Substitutions in a minibinder against a Fido domain protein

The starting design was an 87-residue minibinder with three helices, the first two of which lay against a Fido domain-containing protein from Micrococcaceae. Every structure and every effect on binding described here was computed, and none was measured.

Target sequence: MVSPGYDSTPVDPEDATAFVDGVSFDTKLQVYEAEANAISAVQVEFMSAIGEGEITAFDLARNGVLESLHENCYSPIWKWAGKIRTREVTIGVPPEQIREQLAAEVGNIGFWVERDEMDPAWVAMTAHHRLVRVHPFVDGNGRITRLFADLLLFSLTLRYTFDWQPALESHRYFEGLREADLSLDVGMLLGAVGLIDHED

Starting binder sequence: MKKNKDRLTKRDRIKIRVALNQLKQGNYTPAVKLFIAEMGLDILRQYEGMNSPRYDEVLNILLAAEARLEAAVAEVRATGKSPWKPF

Co-folded model of the target and the binder:
């Protein structure tokens, strides 16, 4: 049975070779849905651990956490889950610089997390922008760095995550990323998203 | 054993809240909403039982997602196209 998505577009043959052994999909929509299921489940698990105090903002601001999130979300589907890319891409830093630049940005995030006067939404959105700019994976960079930002915001507030949907449905998300690339100011991104309140 | 109304752990209560918020947001496909709703129901069955208002809320979301999935499948079979868009 074809998934009830918008598009019955078949999986590209070259992508099919990168699926985990024993995993196959007929359509790109089926892959997208499997990825969305995994990401939603990982968000639930990590937010519950954060709410219990088992994971803090300082824990999130450690080397390897972004890779671990990527692996948790994509390892049911893709062989490349959690692995730093080795190829040049149009967007992102050269592959030989990824580990160094990722470590530098994680260090910056740790510094901002320590500062009580920093706006948690600014810290979390800046983390998203800085990490997606490095572009460390072959795919899933946007979704995983948005997940990381949501977890960081929740760890800093124990209440909020971002509502990305209005920004993603408009041109504002990509315009905000472009503006942040030029100015290092996430103000446009912050203006384009909402907040989701996880309190009763 | 339902003597303690909060047999749900703090962790499980947070999971339910997050899942409910996921269901209220995003342009998820019916299949993804079904997955999220099942995750929430699995937790609720163990602790609050099937007669709680929270269980009914998630169950109604699950049933709505099932109905939309059936309709989407029927439309795909009839036209070869789905009404759902990824963005």
């Amino acid at each position: 049975m074809v998934s009830p998505g918008y598009d019955s577009t078949p999986v590209d043959p070259e992508d099919a070779t990168a699926f985990v052994d024993g995993v196959s999909f007929d359509t790109k929509l089926q892959v997208y849905e499997a990825e969305a299921n995994a990401i939603s489940a990982v968000q639930v698990e990590f937010m519950s651990a954060i709410g219990e105090g088992e994971i803090t903002a300082f824990d999130l601001a450690r080397n390897g956490v972004l890779e671990s999130l990527h692996e948790n979300c994509y390892s049911p589907i893709w062989k490349w889950a959690g692995k730093i890319r080795t190829r040049e891409v149009t967007i992102g830093v050269p592959p030989e610089q990824i580990r160094e630049q990722l470590a530098a940005e994680v260090g910056n995030i740790g510094f901002w997390v320590e500062r009580d006067e920093m706006d948690p939404a600014w810290v979390a959105m800046t983390a998203h922008h800085r990490l997606v700019r490095v572009h460390p994976f072959v795919d899933g960079n946007g979704r995983i760095t948005r997940l990381f930002a949501d977890l960081l915001l929740f760890s800093l507030t124990l209440r909020y995550t971002f509502d990305w949907q209005p920004a993603l449905e408009s041109h504002r998300y990509f315009e905000g990323l472009r503006e942040a690339d030029l100015s290092l100011d996430v103000g446009m991104l912050l203006g384009a998203v909402g907040l989701i309140d996880h309190e009763d | 054993m339902k003597k303690n109304k909060d047999r749900l752990t703090k962790r499980d209560r947070i999971k339910i809240r997050v899942a409910l918020n996921q269901l209220k947001q995003g342009n998820y496909t019916p299949a993804v909403k079904l997955f999220i709703a099942e995750m929430g129901l699995d937790i609720l069955r163990q602790y609050e039982g099937m007669n709680s208002p929270r269980y009914d809320e998630v169950l109604n979301i699950l049933l709505a997602a099932e109905a939309r999935l059936e309709a989407a499948v029927a439309e795909v079979r009839a036209t070869g196209k789905s009404p759902w868009k990824p963005f």

Binder helix 1 crossed the target helix that carries S40, V44 and S48. At one end, binder K10, R11 and K15 met an acidic patch formed by target E45, E52 and E54. In the middle, binder V18 rested on target V44 and M47, and binder Q22 hydrogen bonded to target S40 and Q43. Binder R17, N21 and Q25 reached the target's C-terminal stretch, I196 to H198. Binder T29 and helix 2 covered the target surface from E33 to V44.

The first variant, R11Y+Q22F+V73F, had much weaker predicted binding than the start. Binder R11 had formed a salt bridge with target E54 and a hydrogen bond to target S48, binder Q22 had supplied hydrogen bonds near the centre, and binder V73 had no lasting contact. Aromatic rings removed the charge at 11 and the amide at 22, which may have mattered, but the variant could not be placed reliably on the target, so its new contacts were unknown.

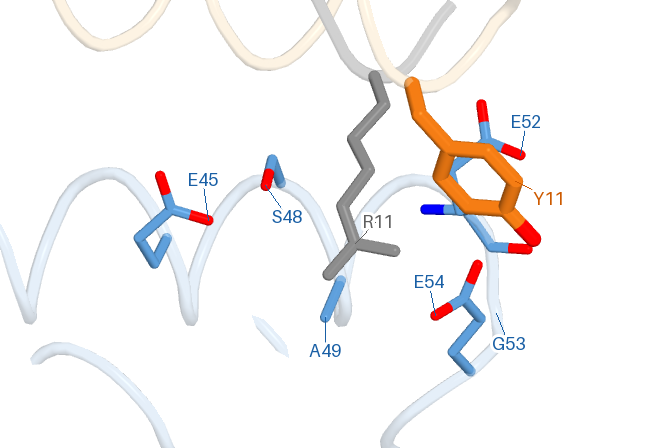
Binder R11Y laid onto the earlier pose near target S48, E52 and E54, with the old side chain in gray, the new one in orange and target residues in blue. In every panel, a dashed line is a polar contact in that particular model; the text counts only contacts that most of the models share.

With R17W+V32I+P86V, predicted binding was also much weaker, and no dependable arrangement emerged. Binder R17 had leaned on target H198, binder V32 on target E33 and A36, and binder P86 on target Y6. Three separate parts of the interface changed together, and the old contacts did not reveal which was responsible.

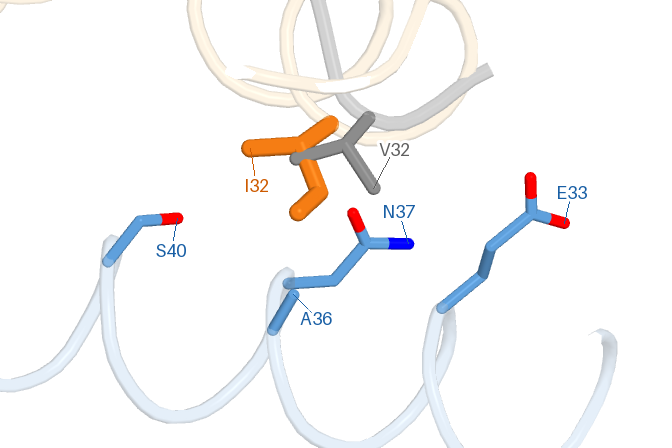
Binder V32I laid onto the earlier pose, beside target E33, A36, N37 and S40.

N21D+V32P greatly weakened predicted binding and left the binder's position uncertain. Binder N21 had hydrogen bonded to target H198 and the backbone of target D197, and aspartate lacks its donor group. Proline at binder position 32 removed a backbone NH and could have distorted helix 2 where it met target E33 and A36. This variant alone could not separate the two effects.

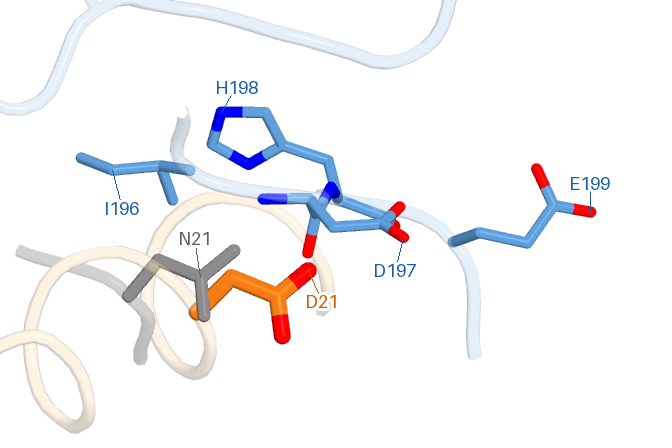
Binder N21D beside target I196, D197, H198 and E199.

For K15F+K85E+P86A, the prediction was much weaker binding, without a well-defined complex. Binder K15 had laid its carbon chain against target V44 and S48 while pairing its charge with target E45. Phenylalanine can supply packing but no salt bridge, a plausible cost. However, binder P86 had touched target Y6, and K85E reversed a charge beside it, so the cause remained open.

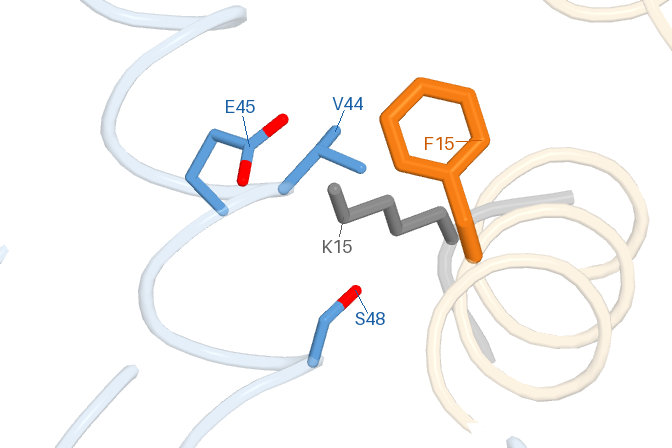
Binder K15F beside target V44, E45 and S48.

A19I+N60A+W84Y strengthened predicted binding and replaced the start as the running best. Binder A19 had only grazed target V44, whereas I19 packed against it, as a longer hydrophobic side chain can. In the binder's tail, W84 had brushed target L29, and Y84 instead settled on target Y6. Binder position 60 made no regular contact in either form. Binder R17 also gained contact with target E199, and binder P86 with target L29. The added packing probably helped, although no single substitution could be credited.

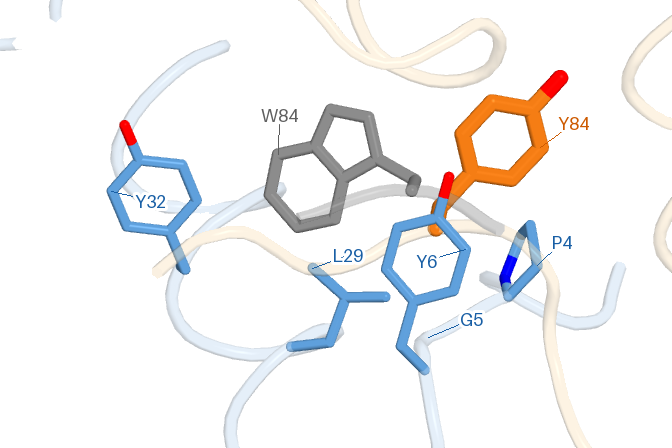
Binder W84Y among target P4, G5, Y6, L29 and Y32.

Q22Y+V32Y+F35N left predicted binding about level with the running best and was not kept. Binder Y22 gave up the glutamine's hydrogen bond to the target S40 backbone, but bonded to target Q43 and T161 and lay against target I196 and H198. Binder Y32 touched target A36 and S40, while binder N35 traded contact with target A41 for a hydrogen bond to S40. The binder shifted, and its R17 and V18 lost some packing. Gains and losses appeared to cancel.

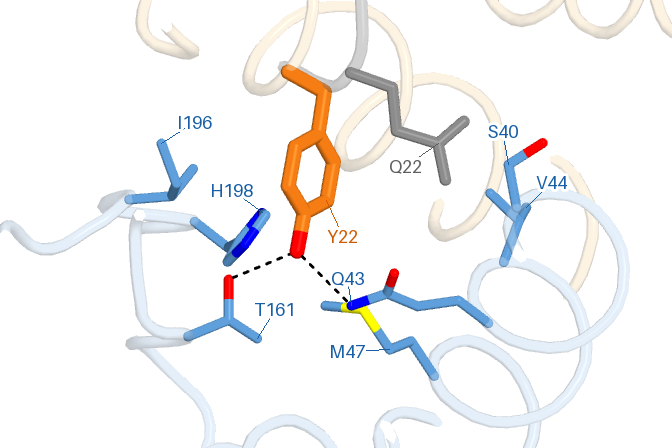
Binder Q22Y with target residues including S40, Q43, T161, I196 and H198.

After R11E+I14K+L34M, predicted binding was much weaker, and the binder had no reliable placement. R11E put a negative charge where arginine had faced target E52 and E54. I14K put a charged group where isoleucine had fitted against target S48 and G51. Repulsion and the cost of burying a charge were both reasonable explanations, while binder L34 had only skimmed target M1.

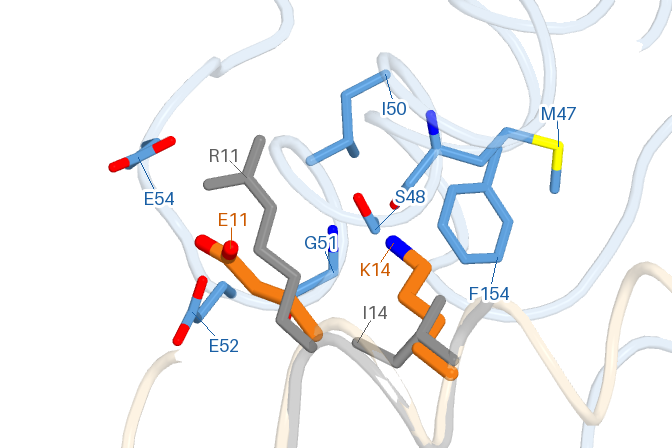
Binder R11E and I14K laid onto the earlier pose, near target S48, G51, E52 and E54.

D6N+Q25Y+S82I gave stronger predicted binding, and all three substitutions were carried forward. In the running best, binder Q25 had scarcely reached target I196, but Y25 packed against it. An aromatic ring suits such a hydrophobic partner, making this a likely contributor, though it was not tested alone. Binder position 6 had no stable contact before or after, and position 82 went from grazing target Y6 and D7 to grazing target L29. Binder Y28 gained contact with target A36 and binder M39 with target S40, while the recently acquired contacts of binder R17, Y84 and P86 disappeared.

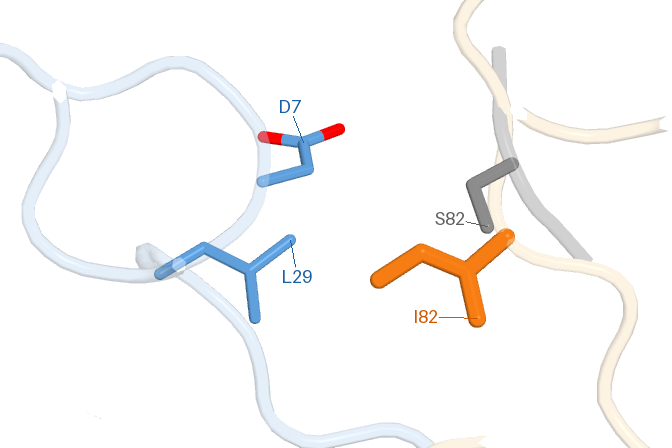
Binder S82I near target D7 and L29, with the old binder laid onto the new pose.

N21H+N27D+Y84F made little difference to predicted binding, so the running best stood. Binder H21 preserved the packing on target I196 and H198 and the bond to the D197 backbone, but lost the hydrogen bond to H198. Binder D27 stayed on target Q165 and reached target V2, while bringing its negative charge close to target E169. Neither ring at binder position 84 held a contact. Binder Y28 and F35 lost some packing, with no evident net cost.

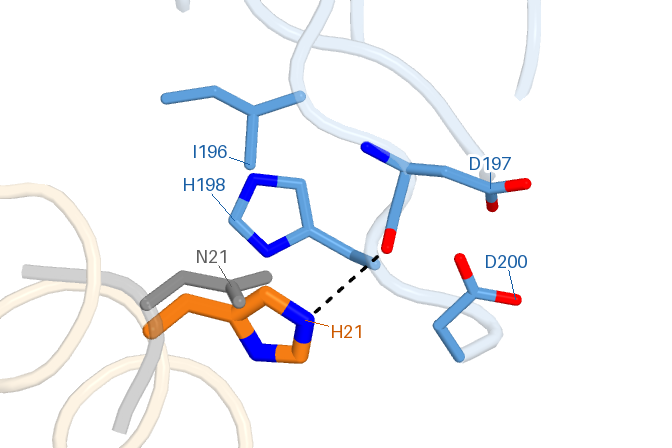
Binder N21H beside target I196, D197, H198 and D200.

With A37V+E66Q, predicted binding became stronger, and this variant became the running best. Neither binder position had a persistent target contact before or after. Elsewhere, binder R11 lost its packing on target S48 and binder Y28 its packing on target A36, so the contacts did not explain the gain. An effect within the binder's own fold was possible.

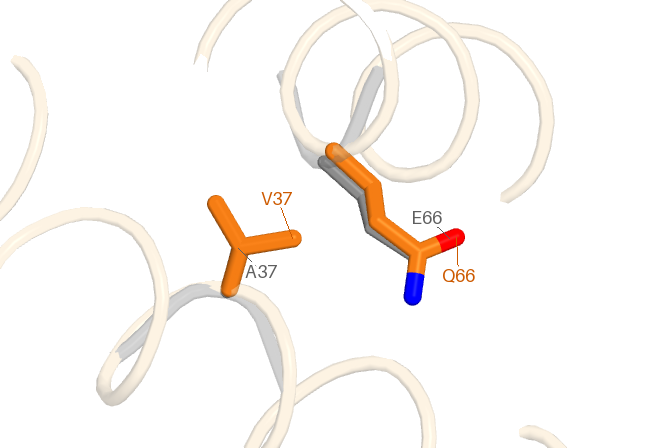
Binder A37V and E66Q, with no target residue close enough to be drawn.

N21H+A72E+F87L was predicted to bind about as strongly as the running best and was set aside. Histidine at binder position 21 again kept the asparagine's contacts except for the hydrogen bond to target H198. Binder F87 had lightly touched target Y32 and R143, whereas L87 rested on target E169, and binder position 72 remained uninvolved. Binder R11 gained packing and a salt bridge to target E52, but binder R17 lost its salt bridge to target D200, perhaps an even trade.

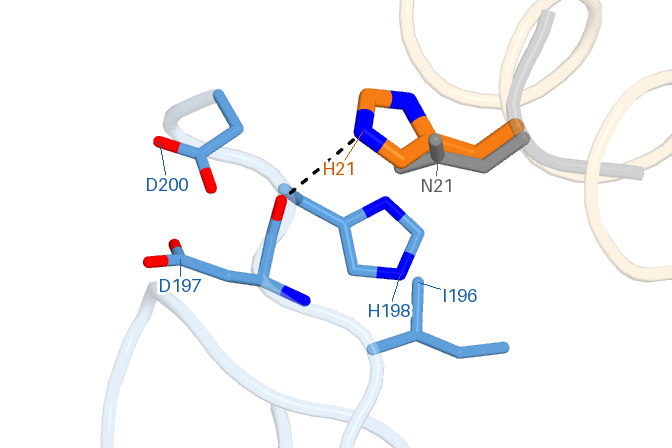
Binder N21H with target I196, D197, H198 and D200 around it.

For N21D+F35Y, predicted binding was essentially unchanged, and neither substitution was retained. Binder D21 still lay on target I196 and H198 and hydrogen bonded to H198, but lost the bond to the D197 backbone. Binder Y35 kept contact with target N37 but not A41, and binder R11 gained packing on target S48 and A49. Since aspartate was tolerated here, proline became the likelier cause of the loss in N21D+V32P, although the surrounding sequence had changed too.

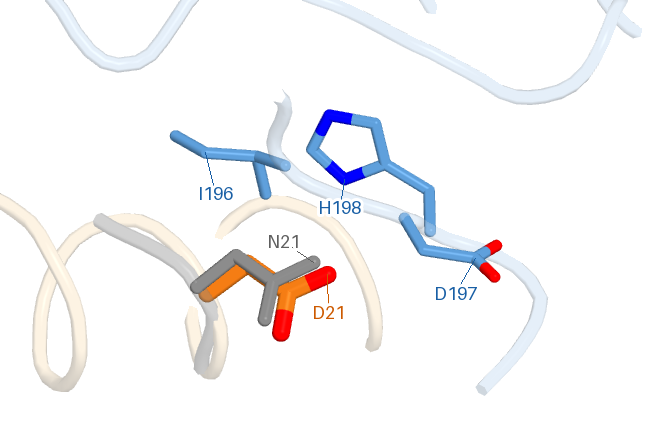
Binder N21D beside target I196, D197 and H198.

K15D+Q22N made predicted binding much weaker, leaving no trustworthy model of the complex. Aspartate at binder position 15 replaced the partner of target E45 with a like charge. Asparagine at binder position 22 kept the amide but was one carbon shorter, possibly too short to reach target S40 and Q43. Both variants that removed K15 had fared badly, suggesting that the lysine mattered, but neither isolated it.

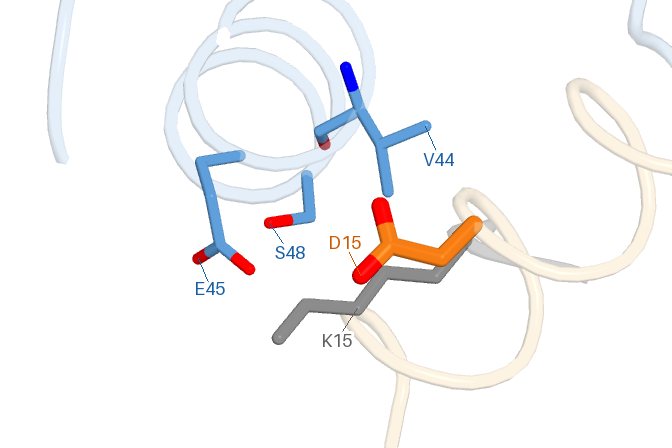
Binder K15D laid onto the earlier pose, beside target V44, E45 and S48.

F35H+V76W produced no clear change in predicted binding and was not adopted. Like asparagine and tyrosine before it, histidine at binder position 35 held on to target N37 and let go of target A41, which suggested that the A41 contact was dispensable. Binder W76 touched target D7 and L29 in place of the valine's contact with target Y6, and binder Y28 returned to target A36.

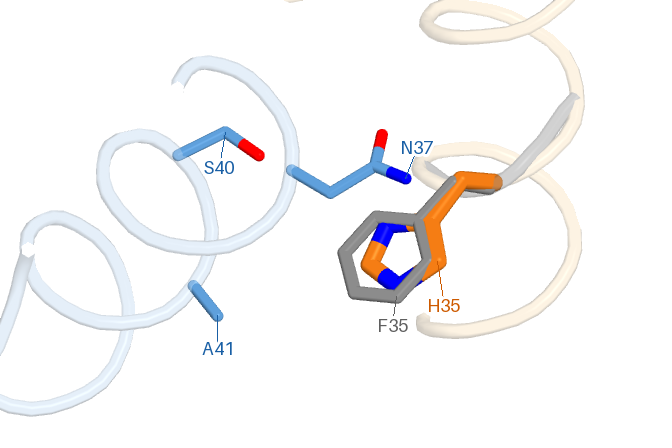
Binder F35H beside target N37, S40 and A41.

With N27E+V76I+R77W, predicted binding stayed about the same, and the running best was kept. Binder E27 maintained the contact with target Q165 but, like D27, sat near the negative charge of target E169. Binder I76 lost the contact with target Y6, and binder position 77 had no consistent partner in either form. Binder R11 regained packing on target S48. These changes seemed either minor or mutually offsetting.

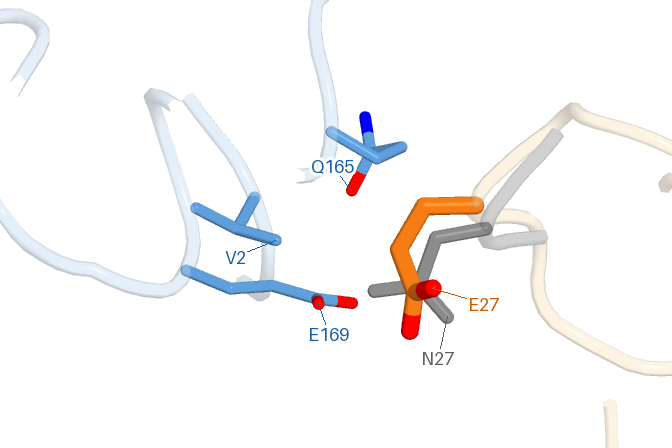
Binder N27E near target V2, Q165 and E169.

R11N+R17H left predicted binding roughly unchanged and was not carried forward. Binder N11 lost the salt bridge to target E54 but kept the hydrogen bond to target S48, along with the packing and backbone hydrogen bond to target E52. Binder H17 still touched target D200, without the salt bridge or the contact with target H198, and binder N27 gained a hydrogen bond to target Q165. Neither arginine's charge therefore appeared essential.

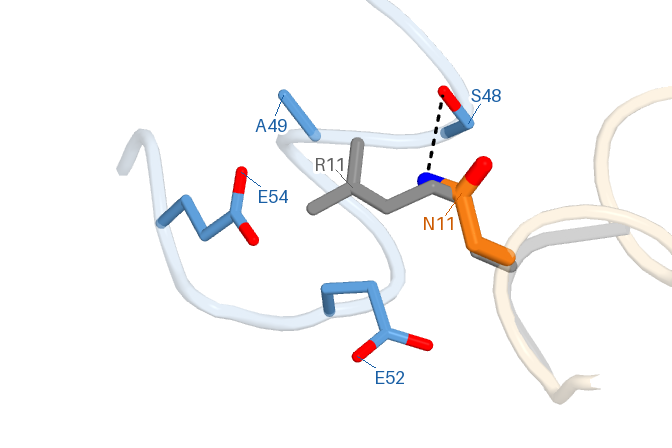
Binder R11N beside target S48, A49, E52 and E54.

The best design overall was the one reached with A37V+E66Q, which also carried A19I+N60A+W84Y and D6N+Q25Y+S82I. Its predicted binding was much stronger than that of the start, and its interface was modelled with confidence.

Final binder sequence: MKKNKNRLTKRDRIKIRVILNQLKYGNYTPAVKLFIVEMGLDILRQYEGMNSPRYDEVLAILLAAQARLEAAVAEVRATGKIPYKPF

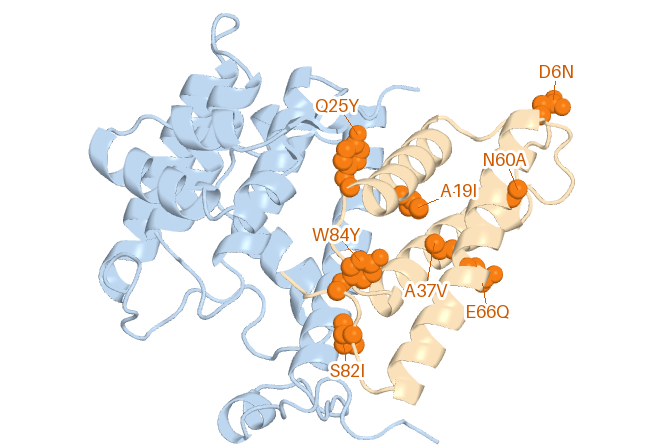
The whole final complex, with the target in pale blue, the binder in pale orange and side chains that differ from the start as orange spheres.

Taken together, the predictions favored a binder whose helix 1 carried the interface with a hydrophobic centre: I14 on target S48 and G51, V18 and I19 around target V44, and an aromatic Y25 on target I196. They favored keeping a positive side chain at binder position 15, opposite target E45, and one at position 22 that could hydrogen bond to target Q43, as glutamine and tyrosine did. Binder position 11 accepted arginine or asparagine, both bonding to target S48, and position 21 accepted asparagine, histidine or aspartate against target I196 and H198. Binder T29, V32, I36 and M39 completed the contact along the target helix, while position 35 tolerated varied side chains that reached target N37.

The predictions argued against acidic or aromatic residues at binder positions 11 and 15, facing the target's acidic patch, and against lysine at 14, phenylalanine or asparagine at 22, and proline at 32. R17W+V32I+P86V was also disfavored as a set. Each of these preferences was inferred from substitutions made in groups, so the evidence was firmer for the combinations than for any single side chain.